# A minibinder against an acyl carrier protein

The starting design is a 67-residue minibinder that lays two helices against a largely helical face of its target, an acyl carrier protein from Coriobacteriales.

Target sequence: MERSEIFAKVAEAIKETMGDDSLEISESSTLKDLGADSFDQLEIMVALEEAFDITLEDAAEDMSSVETVGQTVDIVSSQL

Starting binder sequence: PSEAERRRLYEEGKAENRAKFFEEVAELEAQLQGGSITREEFEAKLLAVMITRMPVLRALRARLRAQ

Structure prediction before any mutation:
């Protein structure tokens, strides 16, 4: 799966979680600046599991320390 | 149940679990601040809180999708 496709699915998961389809998201966007707190980030993880049909528990430590959307994409890519 | 009703129930369940999540986090922050645990222990315990919540959130999302 290409990185751009992974990014698009990650961005959709974030928009769904935040309830805001109008969010402008780039790889350099931080989850915090998009309004995601640590519970939102956890919810985003579960949404990504559904979108990619994967389990992220083995990557949870790495996911807990991400700051940017691009870092999130990197971790999801590593689990495919 | 209608799509609007499923969304409402999901948001209510999410709000309840969000409150419990941050209560657990605040407890860990207090332990770190008070010196009862190290930063390393805090990070490990926080990760455990997050992992414990994943099945709960999966169940909440399942109710949103088609219950």
């Amino acid at each position: 799966m290409e990185r751009s496709e992974i990014f698009a699915k990650v961005a959709e998961a974030i928009k769904e979680t935040m309830g805001d389809d109008s969010l402008e998201i780039s790889e350099s966007s931080t989850l915090k600046d998009l309004g995601a707190d640590s519970f939102d980030q956890l919810e985003i993880m579960v949404a990504l599991e559904e979108a990619f049909d994967i389990t992220l528990e083995d990557a949870a430590e790495d996911m807990s320390s991400v700051e940017t959307v691009g870092q999130t994409v990197d971790i999801v890519s590593s689990q495919l | 149940p209608s799509e609007a009703e499923r969304r409402r129930l999901y948001e209510e369940g999410k709000a309840e679990n969000r409150a419990k999540f941050f209560e657990e986090v605040a407890e860990l922050e207090a332990q770190l601040q008070g010196g009862s645990i190290t930063r390393e222990e805090f990070e490990a315990k926080l990760l455990a809180v997050m992992i414990t919540r994943m099945p709960v959130l999966r169940a909440l999302r399942a109710r949103l999708r088609a219950q």

This face of the target has a hydrophobic centre, formed by F39, L42, M45 and V46, with acidic residues around it. From the binder's first helix, F21 and F22 rest against target F39, while R18 forms salt bridges with target D37 and D40. Binder Y10 and K14 both reach target E43.

From the second helix, binder M50, R53, M54 and L57 gather around target L42, and binder L47 and I51 lie against target A60. Further along, binder R58 pairs with target E49 and E57, and binder R61 and R65 pair with target E16 and E50.

All structures and changes in binding described here come from computation rather than experiment. Each variant is made from the running best and compared with it.

## The margins of the interface

What happens when the binder takes the substitutions G34S and E43G together?

The pair is predicted to be harmless but no help. Binder positions 34, on the first helix, and 43, on the second, make no lasting contact with the target before or after the change, which fits the lack of effect. The starting design remains the running best.

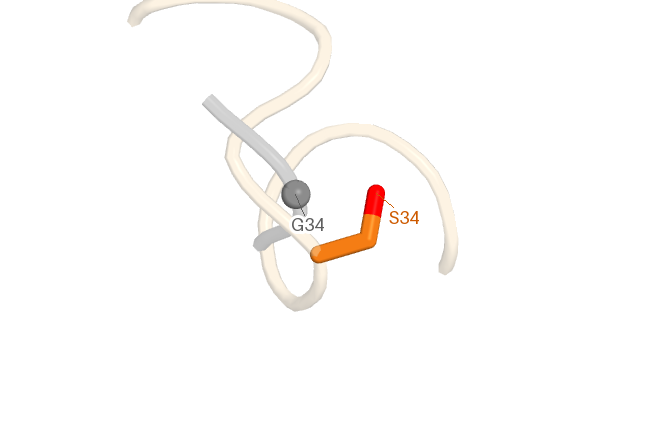
Binder substitution G34S, with the old side chain in gray and the new one in orange; target residues, blue in the close-ups, are too distant to appear here. In every panel, a dashed line is a polar contact in that particular model; only those that persist from model to model count as bonds in the text.

How does the binder respond to M50E, which puts a charge on the second helix?

Predicted binding stays about the same. The methionine lies against target L42 and S64. Glutamate keeps only the L42 contact, and binder R53 also loses touch with that leucine. The hydrocarbon part of glutamate may cover enough of the leucine to stand in for methionine. The substitution is not kept.

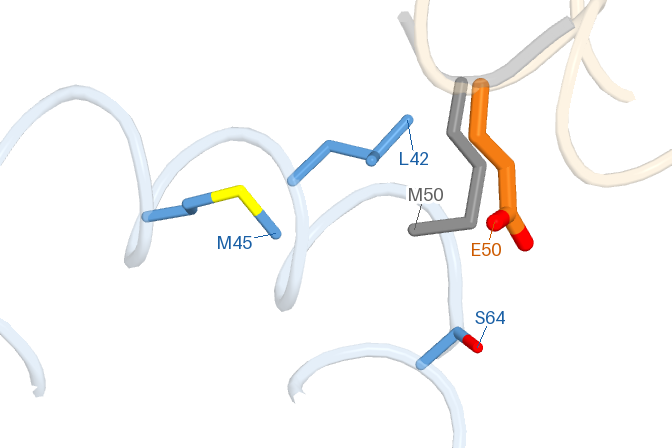
Binder substitution M50E beside target L42, M45 and S64.

What does Y10F, which removes a hydroxyl group from the first helix, do to the design?

This substitution is expected to enhance affinity. Tyrosine makes a hydrogen bond to target E43, whereas phenylalanine only grazes that residue, so the contacts alone do not explain the gain. One possibility is that the hydrogen bond fails to repay the cost of stripping water from both partners. Y10F joins the running best.

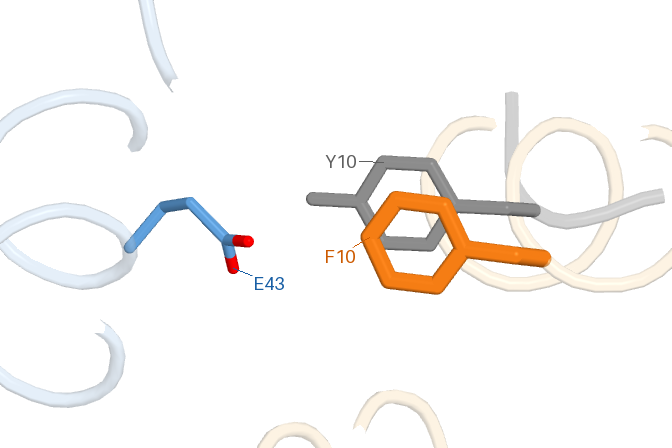
Binder substitution Y10F beside target E43.

## The hydrophobic centre and its acidic border

What follows when R58F and R61V put hydrophobic side chains in place of two arginines on the second helix?

Binding is predicted to weaken greatly. In the running best, binder R58 forms salt bridges with target E49 and E57. Binder R61 does so with target E16 and E50 while lying across target V46 and A47.

The variant cannot be placed reliably on the target, so its new contacts are unknown. Arginine probably suits this border because its long stem can cover nonpolar surface while its tip reaches an acid, but the effects of the two substitutions cannot be separated. Both arginines stay.

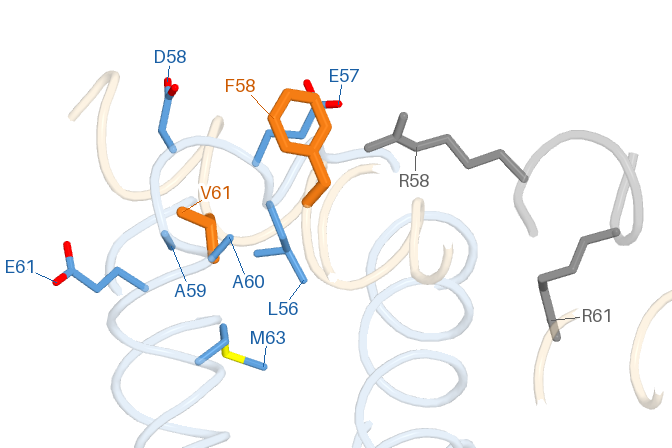
Binder substitutions R58F and R61V, superimposed on the earlier design's pose, with target residues including L56, E57, A60 and E61.

And what of R53I, which exchanges another arginine on that helix for a hydrophobic residue?

The change is predicted to strengthen binding. Binder R53 touches target L42 and has no salt bridge to the target. Isoleucine keeps the leucine contact, and others appear nearby: binder M50 meets target L42, binder R58 meets target V46, and binder R61 settles against target E50.

A compact, nonpolar side chain plausibly makes a better neighbour for leucine than a flexible, charged one. The value of an arginine seems to depend on its local partners, even on an acidic target. R53I is carried forward.

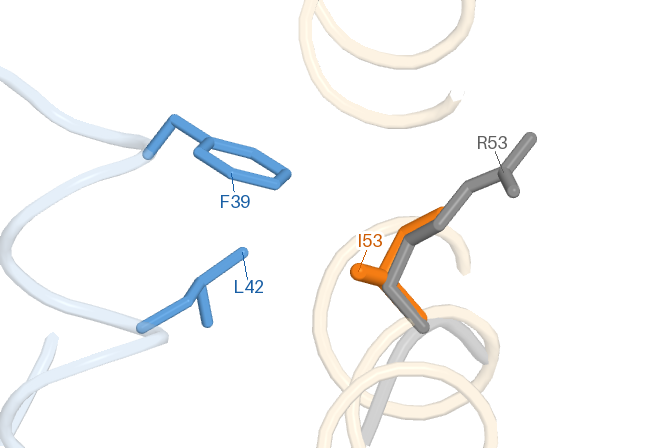
Binder substitution R53I with target F39 and L42.

How does the design fare with K14Q on the first helix and R65D on the second?

Together they are expected to reduce affinity sharply. Glutamine at binder position 14 still lies against target F39 and E43, but a hydrogen bond replaces lysine's salt bridge to E43. At binder position 65, a salt bridge to target E50 gives way to two negative charges close together. Binder M54 also loses contact with target V46.

Lost attraction and added repulsion could both contribute, in unknown shares. The running best is unchanged.

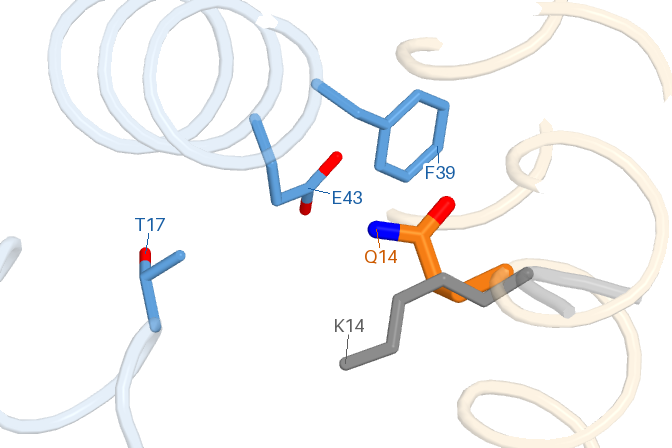
Binder substitution K14Q with target T17, F39 and E43.

What is the effect of F21I and F22N, which replace neighbouring rings on the first helix?

This pair is predicted to be very harmful. Binder F21 spans target S38, F39 and L42, whereas isoleucine reaches only F39. Binder F22 rests on target D37 and F39; asparagine stays against D37 and makes hydrogen bonds to it and to the backbone of target S38 and F39.

Elsewhere, binder V25 meets target S38, binder M50 meets target M45, and binder R61 gains a salt bridge to target E43, while binder I51 leaves target A60. The new interactions apparently cannot replace the broad surface that the two rings cover together. Both phenylalanines are retained.

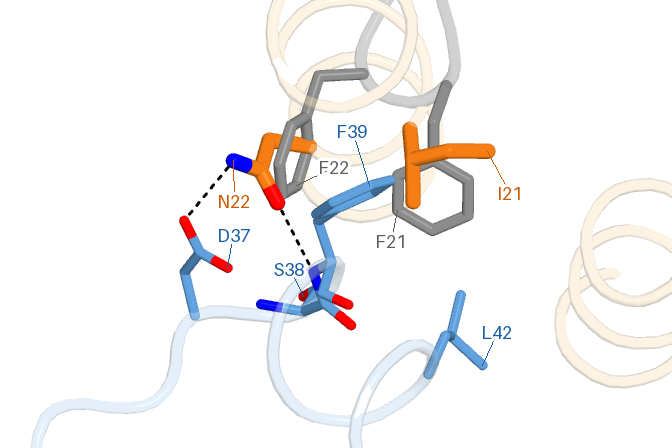
Binder substitutions F21I and F22N with target D37, S38, F39 and L42.

## Positions on and off the contact face

Do A30S on the first helix and E40A on the second make a difference?

Affinity is expected to stay about level. Neither binder position has a steady partner on the target, with either the old side chain or the new one. That probably explains why adding a hydroxyl and removing a charge pass with so little effect. Neither substitution is kept.

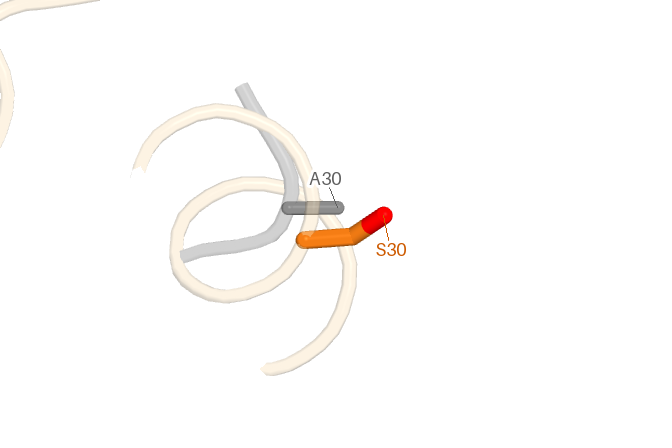
Binder substitution A30S, with no target residue near enough to be drawn.

What comes of combining K20L with M50Q?

The combination is predicted to be harmless, with no clear benefit. Binder position 20, on the first helix, does not engage the target as lysine or leucine. Glutamine at binder position 50 holds on to target L42 and gives up S64, and binder R61 fits less closely against target E50.

As with M50E, the contact with target S64 looks dispensable, and position 50 seems to accept a long polar side chain. The running best stays as it is.

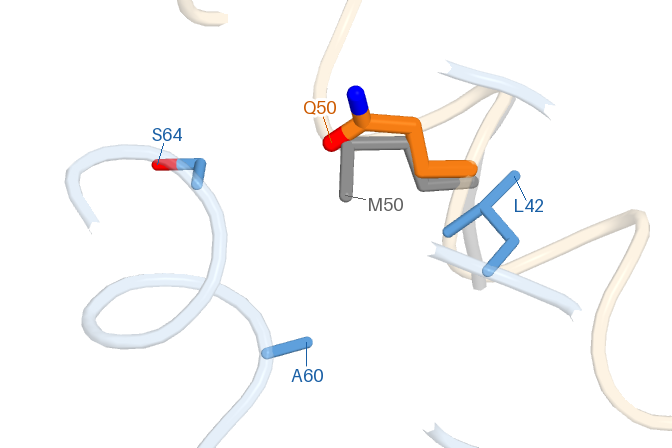
Binder substitution M50Q with target L42, A60 and S64.

What happens when N17Q on the first helix accompanies E43G on the second?

This variant is predicted to be helpful. Binder position 17 touches target F39 as either asparagine or the longer glutamine, and binder position 43 still has no steady target contact. The second helix adjusts: binder M54 gains packing against target L42, and binder R58 against target E57. Packing is lost between binder I51 and target A60, binder R58 and target V46, and binder R61 and target E50.

E43G makes little difference alongside G34S, which hints at a role for the glutamine, but no variant tests it alone. Both substitutions enter the running best.

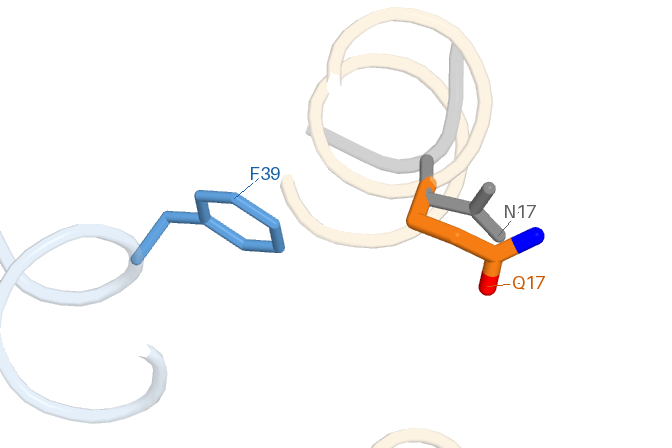
Binder substitution N17Q beside target F39.

## Around target D37 and A60

How do F22E and L47K, which place a charge on each helix, affect the binder?

They are predicted to weaken binding. At binder position 22, a ring resting on target D37 and F39 becomes a carboxylate close to the like charge of D37. Binder L47 sits against target A60 and E61, while lysine only brushes target E57, D58, A60 and E61 and forms no salt bridge. Binder M50 gains a contact with target M45.

Repulsion or lost packing could account for the result, and either position may contribute. A positive charge near acids evidently does not guarantee a pairing. The variant is set aside.

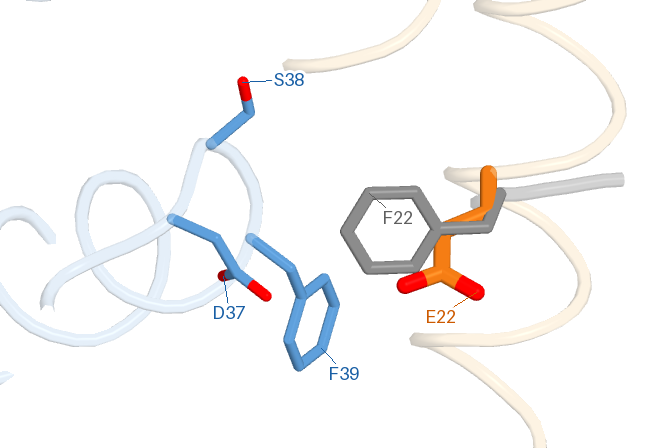
Binder substitution F22E with target D37, S38 and F39.

What if the first helix carries R18E and F21D?

A large reduction in affinity is expected. Binder R18 normally bridges to target D37 and D40 and leans on F39, while binder F21 covers target S38, F39 and L42. No dependable arrangement of the complex emerges for the variant, so its contacts cannot be described.

A likely explanation is that the pair removes both salt bridges and hydrophobic cover while presenting negative charges to an acidic patch. Neither substitution is carried forward.

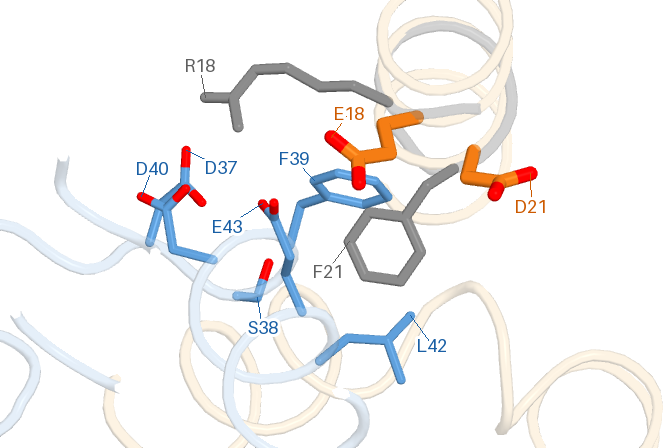
Binder substitutions R18E and F21D, superimposed on the earlier design's pose, with target D37, S38, F39, D40, L42 and E43.

Where do A4P, near the binder's N terminus, and I51L, on the second helix, leave the design?

The two are expected to enhance affinity. Binder I51 only skims target E57 and A60, whereas leucine rests against E57, a contact that binder M54 gives up. Binder position 4 has no steady target contact in either form.

Leucine branches further from the backbone and generally suits a helix better than isoleucine, and proline is often well accommodated at the start of a helix. Either effect could matter, and both substitutions pass into the running best.

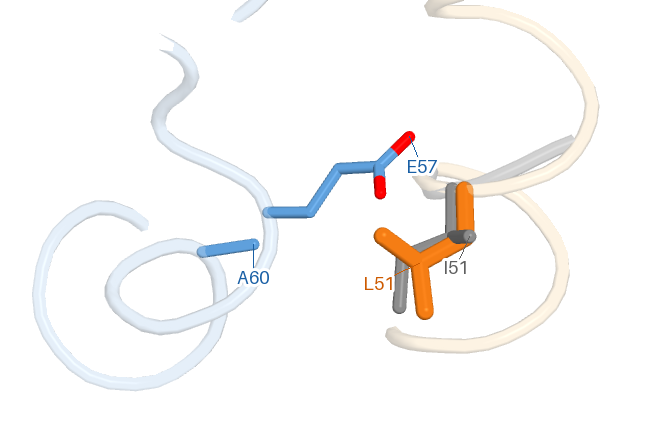
Binder substitution I51L with target E57 and A60.

## Along the acidic rim

What does F10K do, placing a positive charge at the binder position near target E43?

It is predicted to be very harmful. Phenylalanine lightly touches target E43, but lysine finds no steady partner on the target, and binder K14 loses its contact with target F39.

These small changes do not fully explain so large an effect. Since tyrosine and phenylalanine both fare better than lysine, a ring here may support the binder's own structure or help position its neighbours. F10 stays.

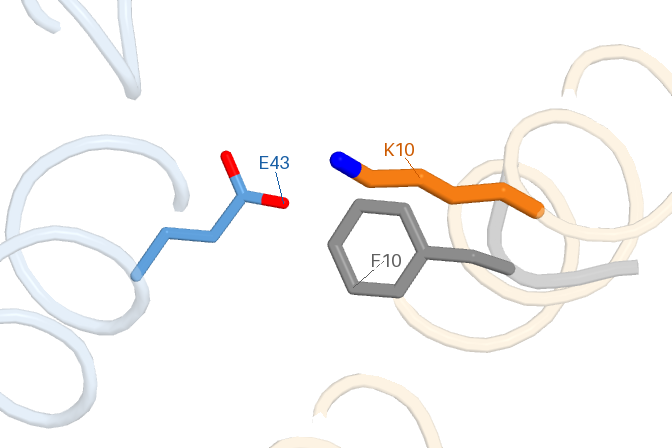
Binder substitution F10K beside target E43.

How does R65H, near the end of the second helix, compare with the running best?

Predicted affinity is essentially unchanged. Arginine forms salt bridges with target E16 and E50, and histidine replaces them with a hydrogen bond to E50. A polar contact may suffice because binder R61 pairs with the same acids. Unlike the earlier aspartate, histidine also brings no negative charge. The running best keeps R65.

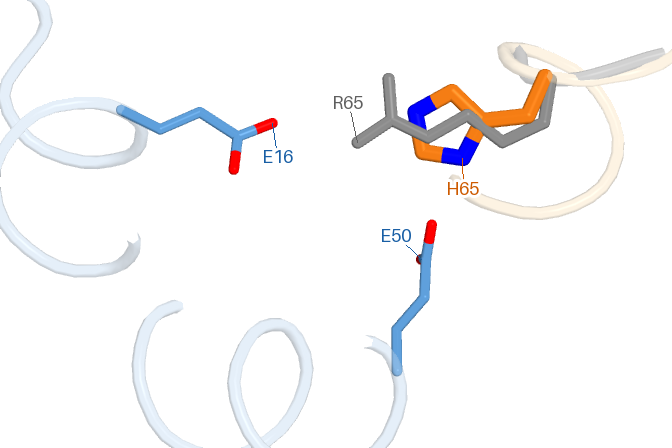
Binder substitution R65H with target E16 and E50.

What results from R18Y, which puts an aromatic ring on the first helix?

The substitution is predicted to weaken binding greatly. Tyrosine preserves the contact with target F39 but loses the salt bridges to target D37 and D40. Elsewhere, binder R65 gains packing against target E50.

Because this substitution comes alone, it ties the loss to position 18. Together with the variant containing R18E, it suggests that this site needs a positive charge reaching the two aspartates. R18 is retained.

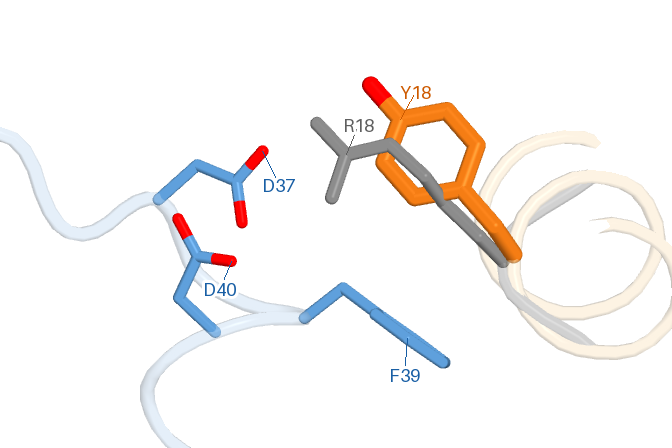
Binder substitution R18Y with target D37, F39 and D40.

## What this target wants from a binder

The best design overall carries A4P, Y10F, N17Q, E43G, I51L and R53I. It is predicted to bind far better than the starting design, and its interface is modelled with confidence.

Final binder sequence: PSEPERRRLFEEGKAEQRAKFFEEVAELEAQLQGGSITREEFGAKLLAVMLTIMPVLRALRARLRAQ

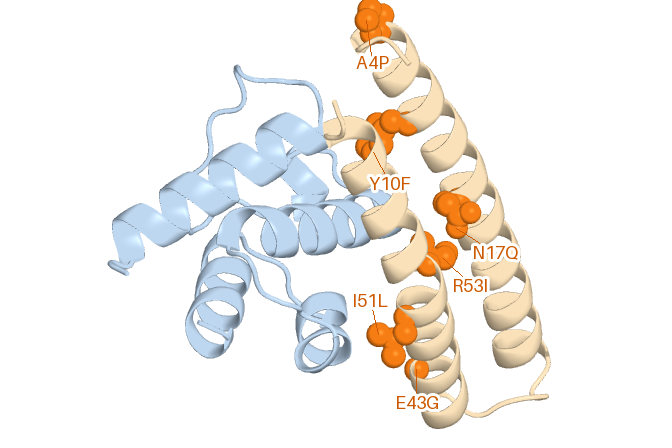
The whole final complex, with the target in pale blue, the binder in pale orange and the side chains that differ from the start as orange spheres.

The predictions favor hydrophobic cover over the target's centre and positive charges where they can pair with its acidic rim. On the binder's first helix, that means arginine at 18 for target D37 and D40, and aromatic rings at 21 and 22 around target F39. Phenylalanine is the preferred residue of those tried at binder position 10, despite its slight contact. Binder K14, R58 and R61 supply further salt bridges, although the evidence for them, as for F21 and F22, comes only from paired substitutions.

On the second helix, the predictions favor isoleucine at 53 against target L42, beside the untested nonpolar contacts of binder M54 and L57. Leucines at binder positions 47 and 51 and glutamine at 17 have support only in combination with other changes. Binder position 50 tolerates glutamate or glutamine, and position 65 tolerates histidine.

The modelled results argue against placing acidic side chains near target D37, D40 or E50, exchanging the first helix's rings for smaller or charged residues, and trading the salt bridges of binder R18, or of R58 and R61 together, for uncharged side chains.